The target was a cupin type-2 domain-containing protein from the Terrabacteria group, possibly a single domain of a longer chain, with the sequence: MVLSEPMFRMMDRRAHMNNPSAFPLGEPNDGFAQYFDGQSWLAPVLDAPEVSIHNVTFEPGCRNHWHIHHHAAQILIAVGGRGYYQLEGEEPKELEPGQAVRIPPDVKHWHGAAPREAFSHLAFMIADGTGDVTNEWLEPVDPDAYETLR

Its binding site was a largely hydrophobic surface of β-strands and adjoining loops, with several charged residues. The starting design against this site was a 67-residue minibinder: SDFMTPYEVVEEFARAPFGDDPEVLRRLREAYDYYAERAPKDSESARHTYLFTKLREFILRVVEERK

Predicted complex (target, then binder):
Amino acid sequence: MVLSEPMFRMMDRRAHMNNPSAFPLGEPNDGFAQYFDGQSWLAPVLDAPEVSIHNVTFEPGCRNHWHIHHHAAQILIAVGGRGYYQLEGEEPKELEPGQAVRIPPDVKHWHGAAPREAFSHLAFMIADGTGDVTNEWLEPVDPDAYETLR
Amino acid sequence: SDFMTPYEVVEEFARAPFGDDPEVLRRLREAYDYYAERAPKDSESARHTYLFTKLREFILRVVEERK
Repeated sequence: MVLSEPMFRMMDRRAHMNNPSAFPLGEPNDGFAQYFDGQSWLAPVLDAPEVSIHNVTFEPGCRNHWHIHHHAAQILIAVGGRGYYQLEGEEPKELEPGQAVRIPPDVKHWHGAAPREAFSHLAFMIADGTGDVTNEWLEPVDPDAYETLR
Repeated sequence: SDFMTPYEVVEEFARAPFGDDPEVLRRLREAYDYYAERAPKDSESARHTYLFTKLREFILRVVEERK
């Protein structure tokens, strides 16, 4: 059996993405792809009973759907590129490397890259002790509203 | 301001698995002071990225020690 040229294998989605941060890119986010518009990558950093840390990288224009975390707060720490997050009822807010925001439990929100720039953030999920941590995935972000972002 | 400081992030992270453990909080404060003195001073973005990197590494070490 003749193996394919390494070049063809390195041209997968990961090999074509310039990583916007010093943190690991990880693997294509196939497990949650149905809840994202565009390509993202997920790198696990820590998984412990009360907390988890992942590095999430978004190609330009990529964002997750609206969603809610139950029984956990999420902290987003921007580490590369430029992105946005939005809480329900508020305007989208820009995230640049070095900025960190806390999303309380039970708050509907989304986050992702800017339309023309990749984005990477750490995601800290911190259980609040009130029950099992779950994610409730909701509708896609309105693409017309999203495309008005810089 | 909607933004958290690097210390606030790492403190909330540490309290989830360790609660108010005074040794962990003391070590966290010492690590923060050490890295804050050494962090880049020419941009807030660079300073905060450095601190998040170093304090994350610190917390991961504490978690590993207590397994």

The binder met the target through its N-terminal loop and its first and third helices. Every structure and effect reported here came from computation, and none was measured. Substitutions were made only in the binder, and each mutant was built on and compared with the reference, meaning the best design up to that point.

The first mutant changed phenylalanine 13 to valine in helix 1, where the ring had rested against target Leu46, Val51, Ile53 and Phe124. Introducing this substitution was predicted to lower binding, and the starting design remained the reference. Valine retained only Phe124, probably because it was too short to span the hydrophobic patch.

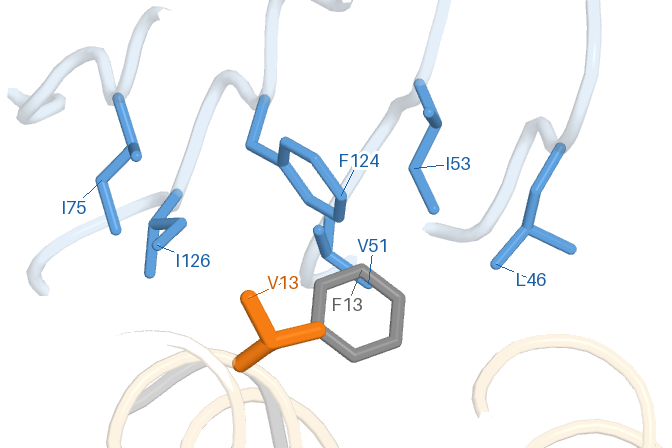
Phenylalanine 13 (old side chain, gray) to valine (new, orange), with target residues including Leu46, Val51, Ile53 and Phe124 in blue. Throughout, dashed lines are the polar contacts of just the one model drawn; the description keeps to bonds found in a majority of the models.

Further along helix 1, proline 17 was changed to leucine. The proline had only grazed target Glu50 and Val51. The model indicated a much stronger interface, and this mutant became the reference. Leucine packed against Val51, while binder Phe13 gained target Ser52 and binder Val63 gained target Leu46, although some packing was lost elsewhere. Leucine plausibly covered the nonpolar surface better, and it also supplied the backbone amide hydrogen that proline cannot offer a helix.

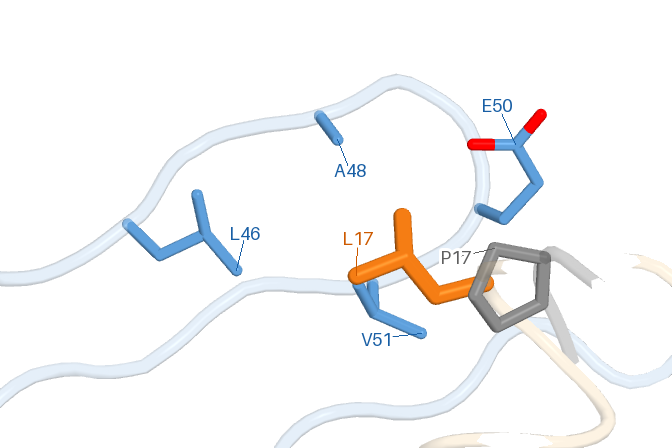
Proline 17 to leucine, beside target Leu46, Ala48, Glu50 and Val51.

The next mutant combined aspartate 2 to glycine and phenylalanine 3 to serine in the loop with arginine 56 to methionine in helix 3. The aspartate had formed a salt bridge with target Lys93, and the others had contacted target Gln99 and Phe23, respectively. With these substitutions, recognition was expected to deteriorate sharply. The new loop residues made only marginal contact, and methionine lay against target Phe124. Losing the salt bridge and loosening the loop may both have contributed.

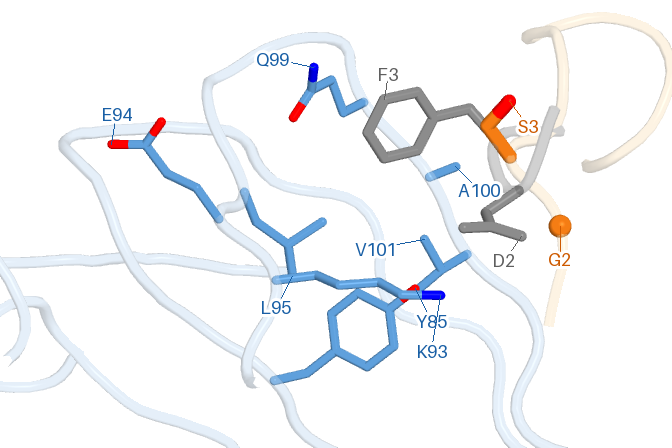
Aspartate 2 to glycine and phenylalanine 3 to serine, near target Tyr85, Lys93, Gln99 and Val101.

Phenylalanine 13 to methionine, alanine 16 to leucine and leucine 17 to valine were made together in helix 1. The phenylalanine had covered a broad patch including target Leu46, Phe124 and Ile126, while the alanine had brushed target Val51 and the leucine had packed against it. Introducing all three was predicted to lower binding greatly. No reliable bound arrangement emerged, so contacts could not explain the loss.

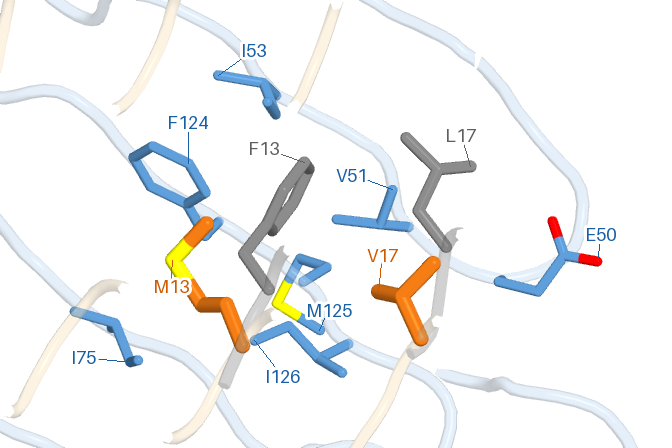
Phenylalanine 13 to methionine and leucine 17 to valine, with target Val51, Ile53, Phe124 and Ile126.

Another mutant carried phenylalanine 3 to valine, glutamate 12 to serine and leucine 60 to glutamate. The phenylalanine had touched target Gln99, the helix 1 glutamate had paired with target Arg102, and the helix 3 leucine had covered target Val45 and Leu46. The modelled interface was far weaker. None of the new side chains made substantial contact, although binder Asp2 gained hydrogen bonds to target Tyr85 and the Arg102 backbone. The lost salt bridge and hydrophobic cover were both plausible causes.

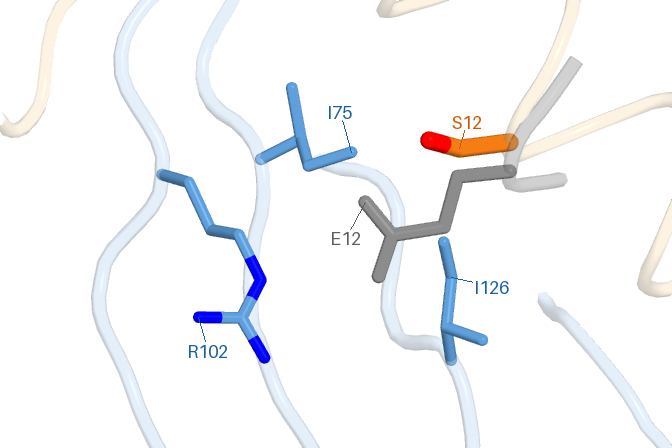
Glutamate 12 to serine, with target Ile75, Arg102 and Ile126.

Methionine 4 to glutamate altered a loop residue that had lain against target Ile75 and Arg102 and shared a backbone hydrogen bond with Ala100. Recognition was expected to deteriorate severely as a result. Glutamate kept the hydrogen bond and touched Ala100, Val101 and Arg102, but left Ile75 and formed no salt bridge. The position appeared to need a nonpolar side chain despite the nearby positive charge.

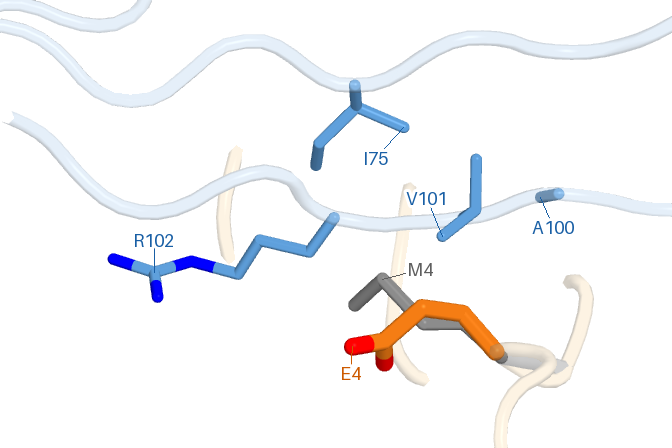
Methionine 4 to glutamate, among target Ile75, Ala100, Val101 and Arg102.

In helix 3, serine 45 to glutamate was combined with histidine 48 to leucine and threonine 53 to isoleucine. Serine and histidine had hydrogen-bonded to the target backbone at Pro97 and Gly98, respectively, while threonine had scarcely reached target Phe23. Introducing this set was predicted to lower binding substantially. Glutamate bonded instead to the backbone of target Ala22, leucine touched Gly98 without a hydrogen bond, and isoleucine found no steady partner. Losing the original polar anchors probably mattered, and the salt bridge to target Lys93 also disappeared.

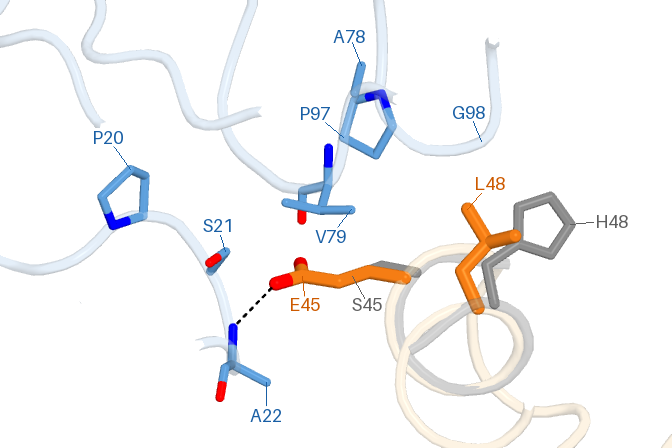
Serine 45 to glutamate and histidine 48 to leucine near target Ala22, Val79, Pro97 and Gly98, with the old binder overlaid on the new pose.

Phenylalanine 13 to arginine and leucine 60 to phenylalanine replaced two side chains that had both contacted the patch around target Leu46. According to the model, the pair greatly weakened the interface. The binder sat differently, with the arginine just reaching target Pro44 and the new phenylalanine against target Asp47. The cost of burying a charge may have driven the move, though neither substitution was tested alone.

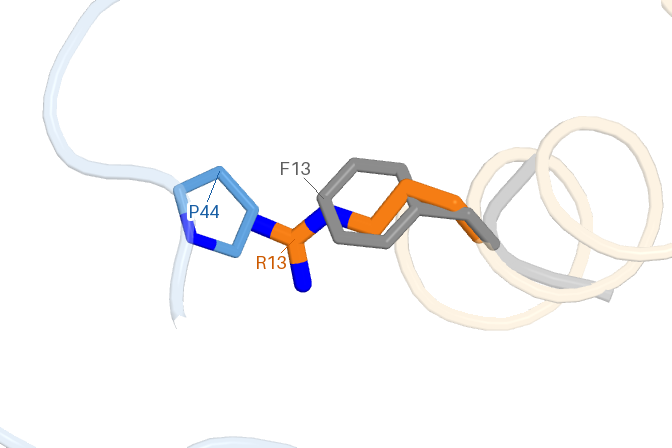
Phenylalanine 13 to arginine near target Pro44, with the old binder overlaid on the new pose.

Valine 9 to isoleucine was paired with leucine 17 to valine, both in helix 1. The original valine had contacted target Ile75, Ile77 and Phe124, and the leucine target Val51. With both substitutions made, predicted recognition deteriorated markedly. Isoleucine exchanged Phe124 for Ala100 and the new valine still met Val51, but binder Phe13 and Phe52 each lost some packing. Small differences in shape may have disturbed how the helices sat, although the contacts only partly explained so large an effect.

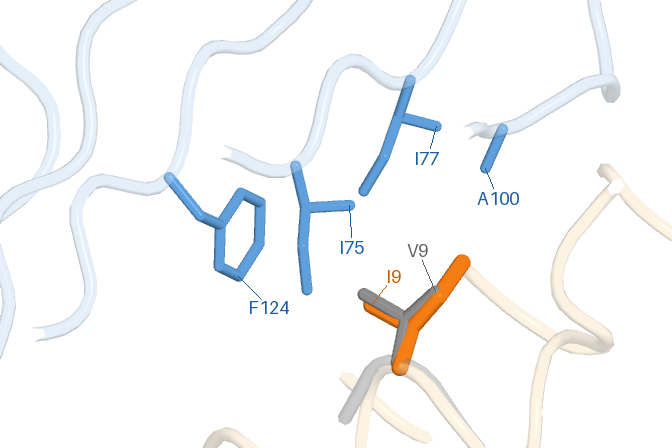
Valine 9 to isoleucine, with target Ile75, Ile77, Ala100 and Phe124.

Phenylalanine 52 to tryptophan enlarged a helix 3 ring that had rested on target Ile77 and Ala100. Introducing it was predicted to reduce binding considerably. Tryptophan kept both partners, but elsewhere binder Asp2 lost its salt bridge with target Lys93. The local contacts offered no explanation, though the bulkier ring may have shifted the binder.

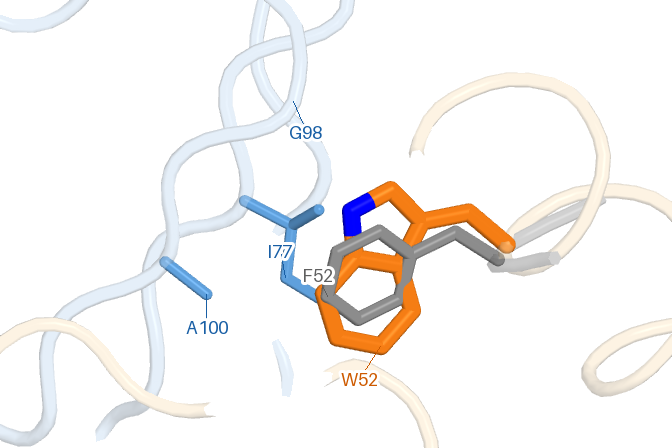
Phenylalanine 52 to tryptophan, beside target Ile77, Gly98 and Ala100.

Methionine 4 to isoleucine, alanine 16 to isoleucine and phenylalanine 52 to valine followed as one mutant. The methionine had engaged target Ile75 and Arg102, the phenylalanine target Ile77 and Ala100, and the alanine very little. The model reported a much weaker interface and could not place the binder with confidence. These β-branched side chains may have fitted poorly or destabilized the helices, but there were no dependable contacts to judge by.

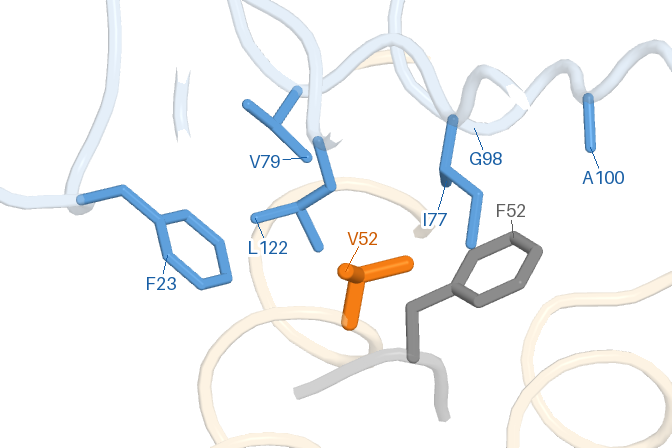
Phenylalanine 52 to valine, with target Ile77, Val79, Gly98 and Ala100.

Alanine 16 to serine and leucine 60 to serine altered one residue at the fringe of target Glu50, Val51 and Ile126 and another seated on target Val45 and Leu46. Recognition was expected to be far poorer with these substitutions. Binder Ser16 remained peripheral, whereas Ser60 had no lasting contact. Removal of the leucine's hydrophobic packing seemed the likelier cause, although it was not isolated.

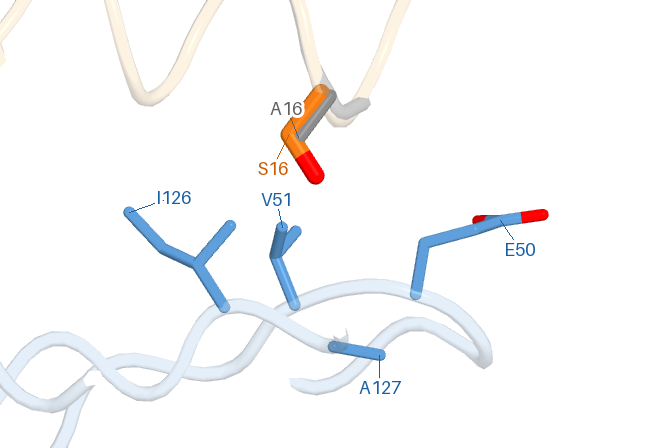
Alanine 16 to serine, near target Glu50, Val51, Ile126 and Ala127.

A further mutant joined aspartate 2 to methionine, methionine 4 to glutamate and phenylalanine 13 to tyrosine. The old residues had engaged target Lys93, Ile75 and the patch around Phe124, respectively. Introducing the three was predicted to lower binding steeply. The binder's placement was uncertain. Glutamate at position 4 had already been unfavorable alone, so little could be inferred about the other two.

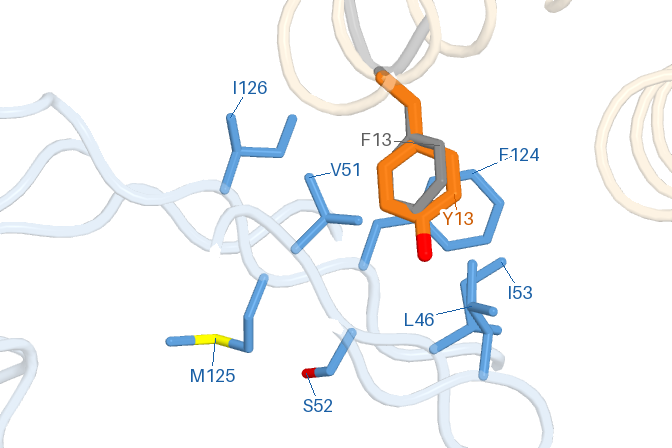
Phenylalanine 13 to tyrosine near target Leu46, Val51, Ile53 and Phe124, with the mutant superimposed on the reference pose.

Aspartate 2 to leucine, serine 45 to valine and phenylalanine 52 to methionine were then combined. On the target, these residues had paired with Lys93, bonded to the Pro97 backbone and covered Ile77 and Ala100, respectively. The computed interface was greatly weakened. No trustworthy pose was available to interpret, but leucine and valine side chains could not have reproduced the polar interactions.

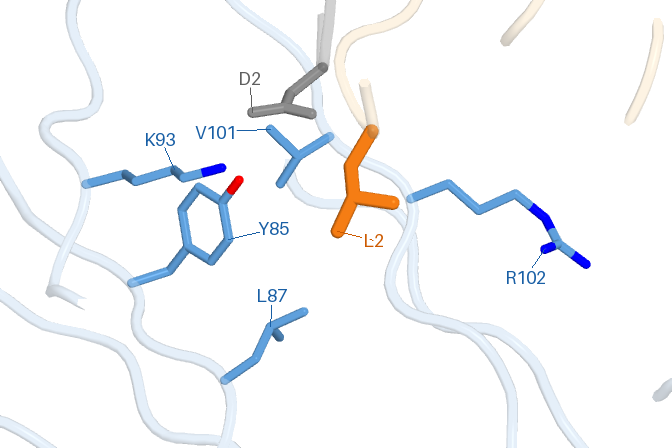
Aspartate 2 to leucine, with target Tyr85, Leu87, Lys93, Val101 and Arg102.

Valine 9 to glutamate was examined alone, at the helix 1 position facing target Ile75, Ile77 and Phe124. With this substitution, recognition was predicted to deteriorate profoundly. The model settled on no convincing complex, consistent with the cost of stripping water from a carboxylate among nonpolar side chains.

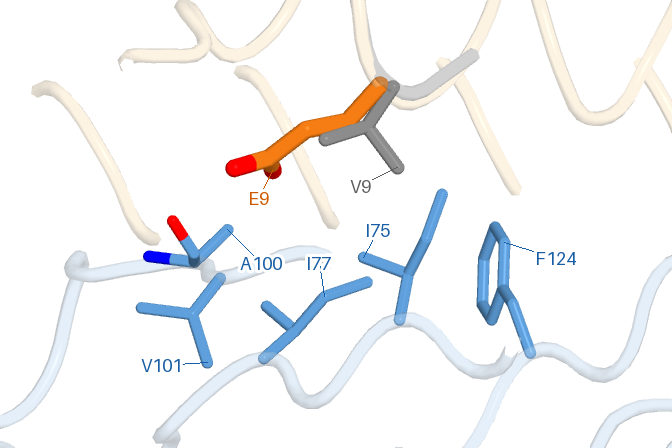
Valine 9 to glutamate near target Ile75, Ile77 and Phe124, with the mutant superimposed on the reference pose.

Threonine 49 to leucine and arginine 56 to leucine were made in helix 3. The threonine had lightly touched target Pro97 and Gly98, and the arginine had leaned on target Phe23. Introducing the pair was predicted to raise binding, and both joined binder Leu17 in a new reference. Binder Leu49 packed against target Val79, Pro97 and Gly98, while binder Leu56 only skimmed target Ile53, Leu122 and Phe124. Helix 1 lost some contacts. Added hydrophobic cover at position 49 was a plausible explanation, but the two effects could not be separated.

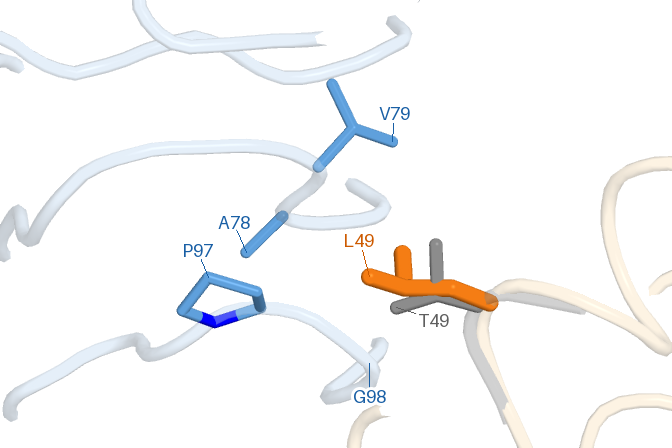
Threonine 49 to leucine, beside target Ala78, Val79, Pro97 and Gly98.

The next mutant carried phenylalanine 3 to serine, valine 10 to phenylalanine and phenylalanine 13 to valine. Binder Phe3 had contacted target Gln99 and Val101, binder Val10 in helix 1 had lacked a stable partner, and binder Phe13 had covered target Leu46, Val51, Ile53 and Phe124. The model indicated a stronger interface, and this mutant became the reference. Binder Phe10 and Val13 both met target Phe124. The serine made little contact, but neighboring Asp2 gained a hydrogen bond to target Tyr85, while approaching the like charge of Glu90. The new ring, one helical turn from position 13, may have compensated for a substitution that had been unfavorable alone in the starting design.

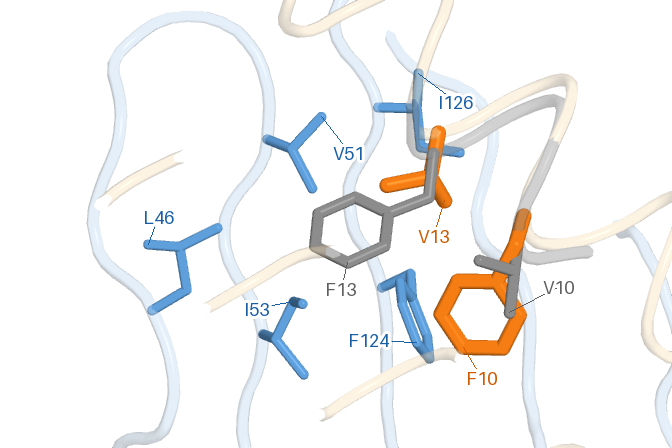
Phenylalanine 13 to valine and valine 10 to phenylalanine, with target Leu46, Val51, Ile53, Phe124 and Ile126.

Serine 45 to alanine changed the helix 3 residue that had hydrogen-bonded to the backbone of target Pro97. Recognition was expected to continue essentially unaltered, and the reference was retained. Alanine only brushed target Pro97 and Gly98, suggesting that this hydrogen bond contributed little in this background.

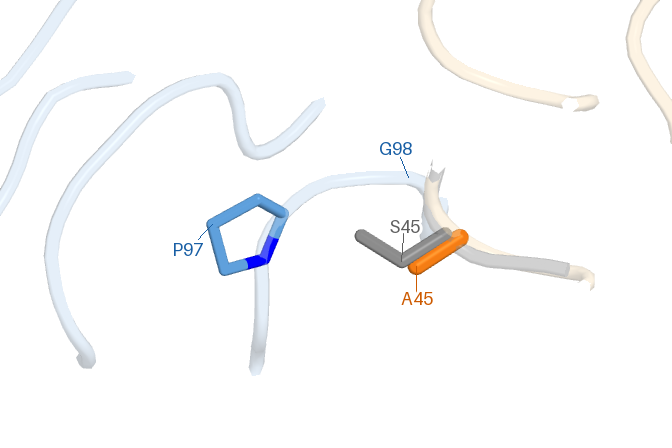
Serine 45 to alanine, beside target Pro97 and Gly98.

The best design overall had the sequence: SDSMTPYEVFEEVARALFGDDPEVLRRLREAYDYYAERAPKDSESARHLYLFTKLLEFILRVVEERK

It differed from the start in carrying Ser3, Phe10, Val13, Leu17, Leu49 and Leu56. Its interface was modelled with confidence and was predicted to be far better than that of the starting design.

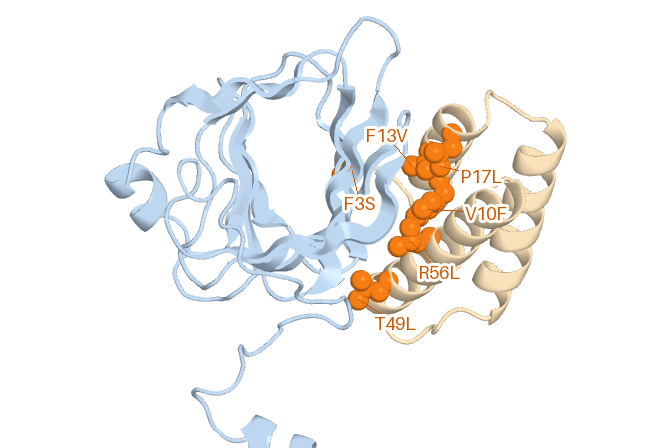
The final complex, with the target pale blue, the binder pale orange and side chains differing from the start as orange spheres.

Taken together, the predictions favored closely fitted hydrophobic side chains across the target's strands. In the binder's loop and helix 1, these were Met4 and Val9 against target Ile75, Leu17 against target Leu46 and Val51, and a phenylalanine at position 10 or 13 against target Phe124. Of the retained substitutions, only Leu17 had its benefit isolated. In helix 3, the predictions favored Leu49 over target Val79 and Pro97, introduced together with binder Leu56, as well as Phe52 over target Ile77 and Ala100, and Leu60 over target Val45 and Leu46.

The preferred designs also kept salt bridges from binder Asp2 and Glu12 to target Lys93 and Arg102, and a hydrogen bond from binder His48 to the target Gly98 backbone, although none was tested singly. Binder positions 3 and 45 accepted small residues in the later designs. The predictions argued directly against glutamate at binder positions 4 and 9 and tryptophan at 52, and, from combined substitutions only, against arginine at 13, valine at 17 and polar side chains at 60.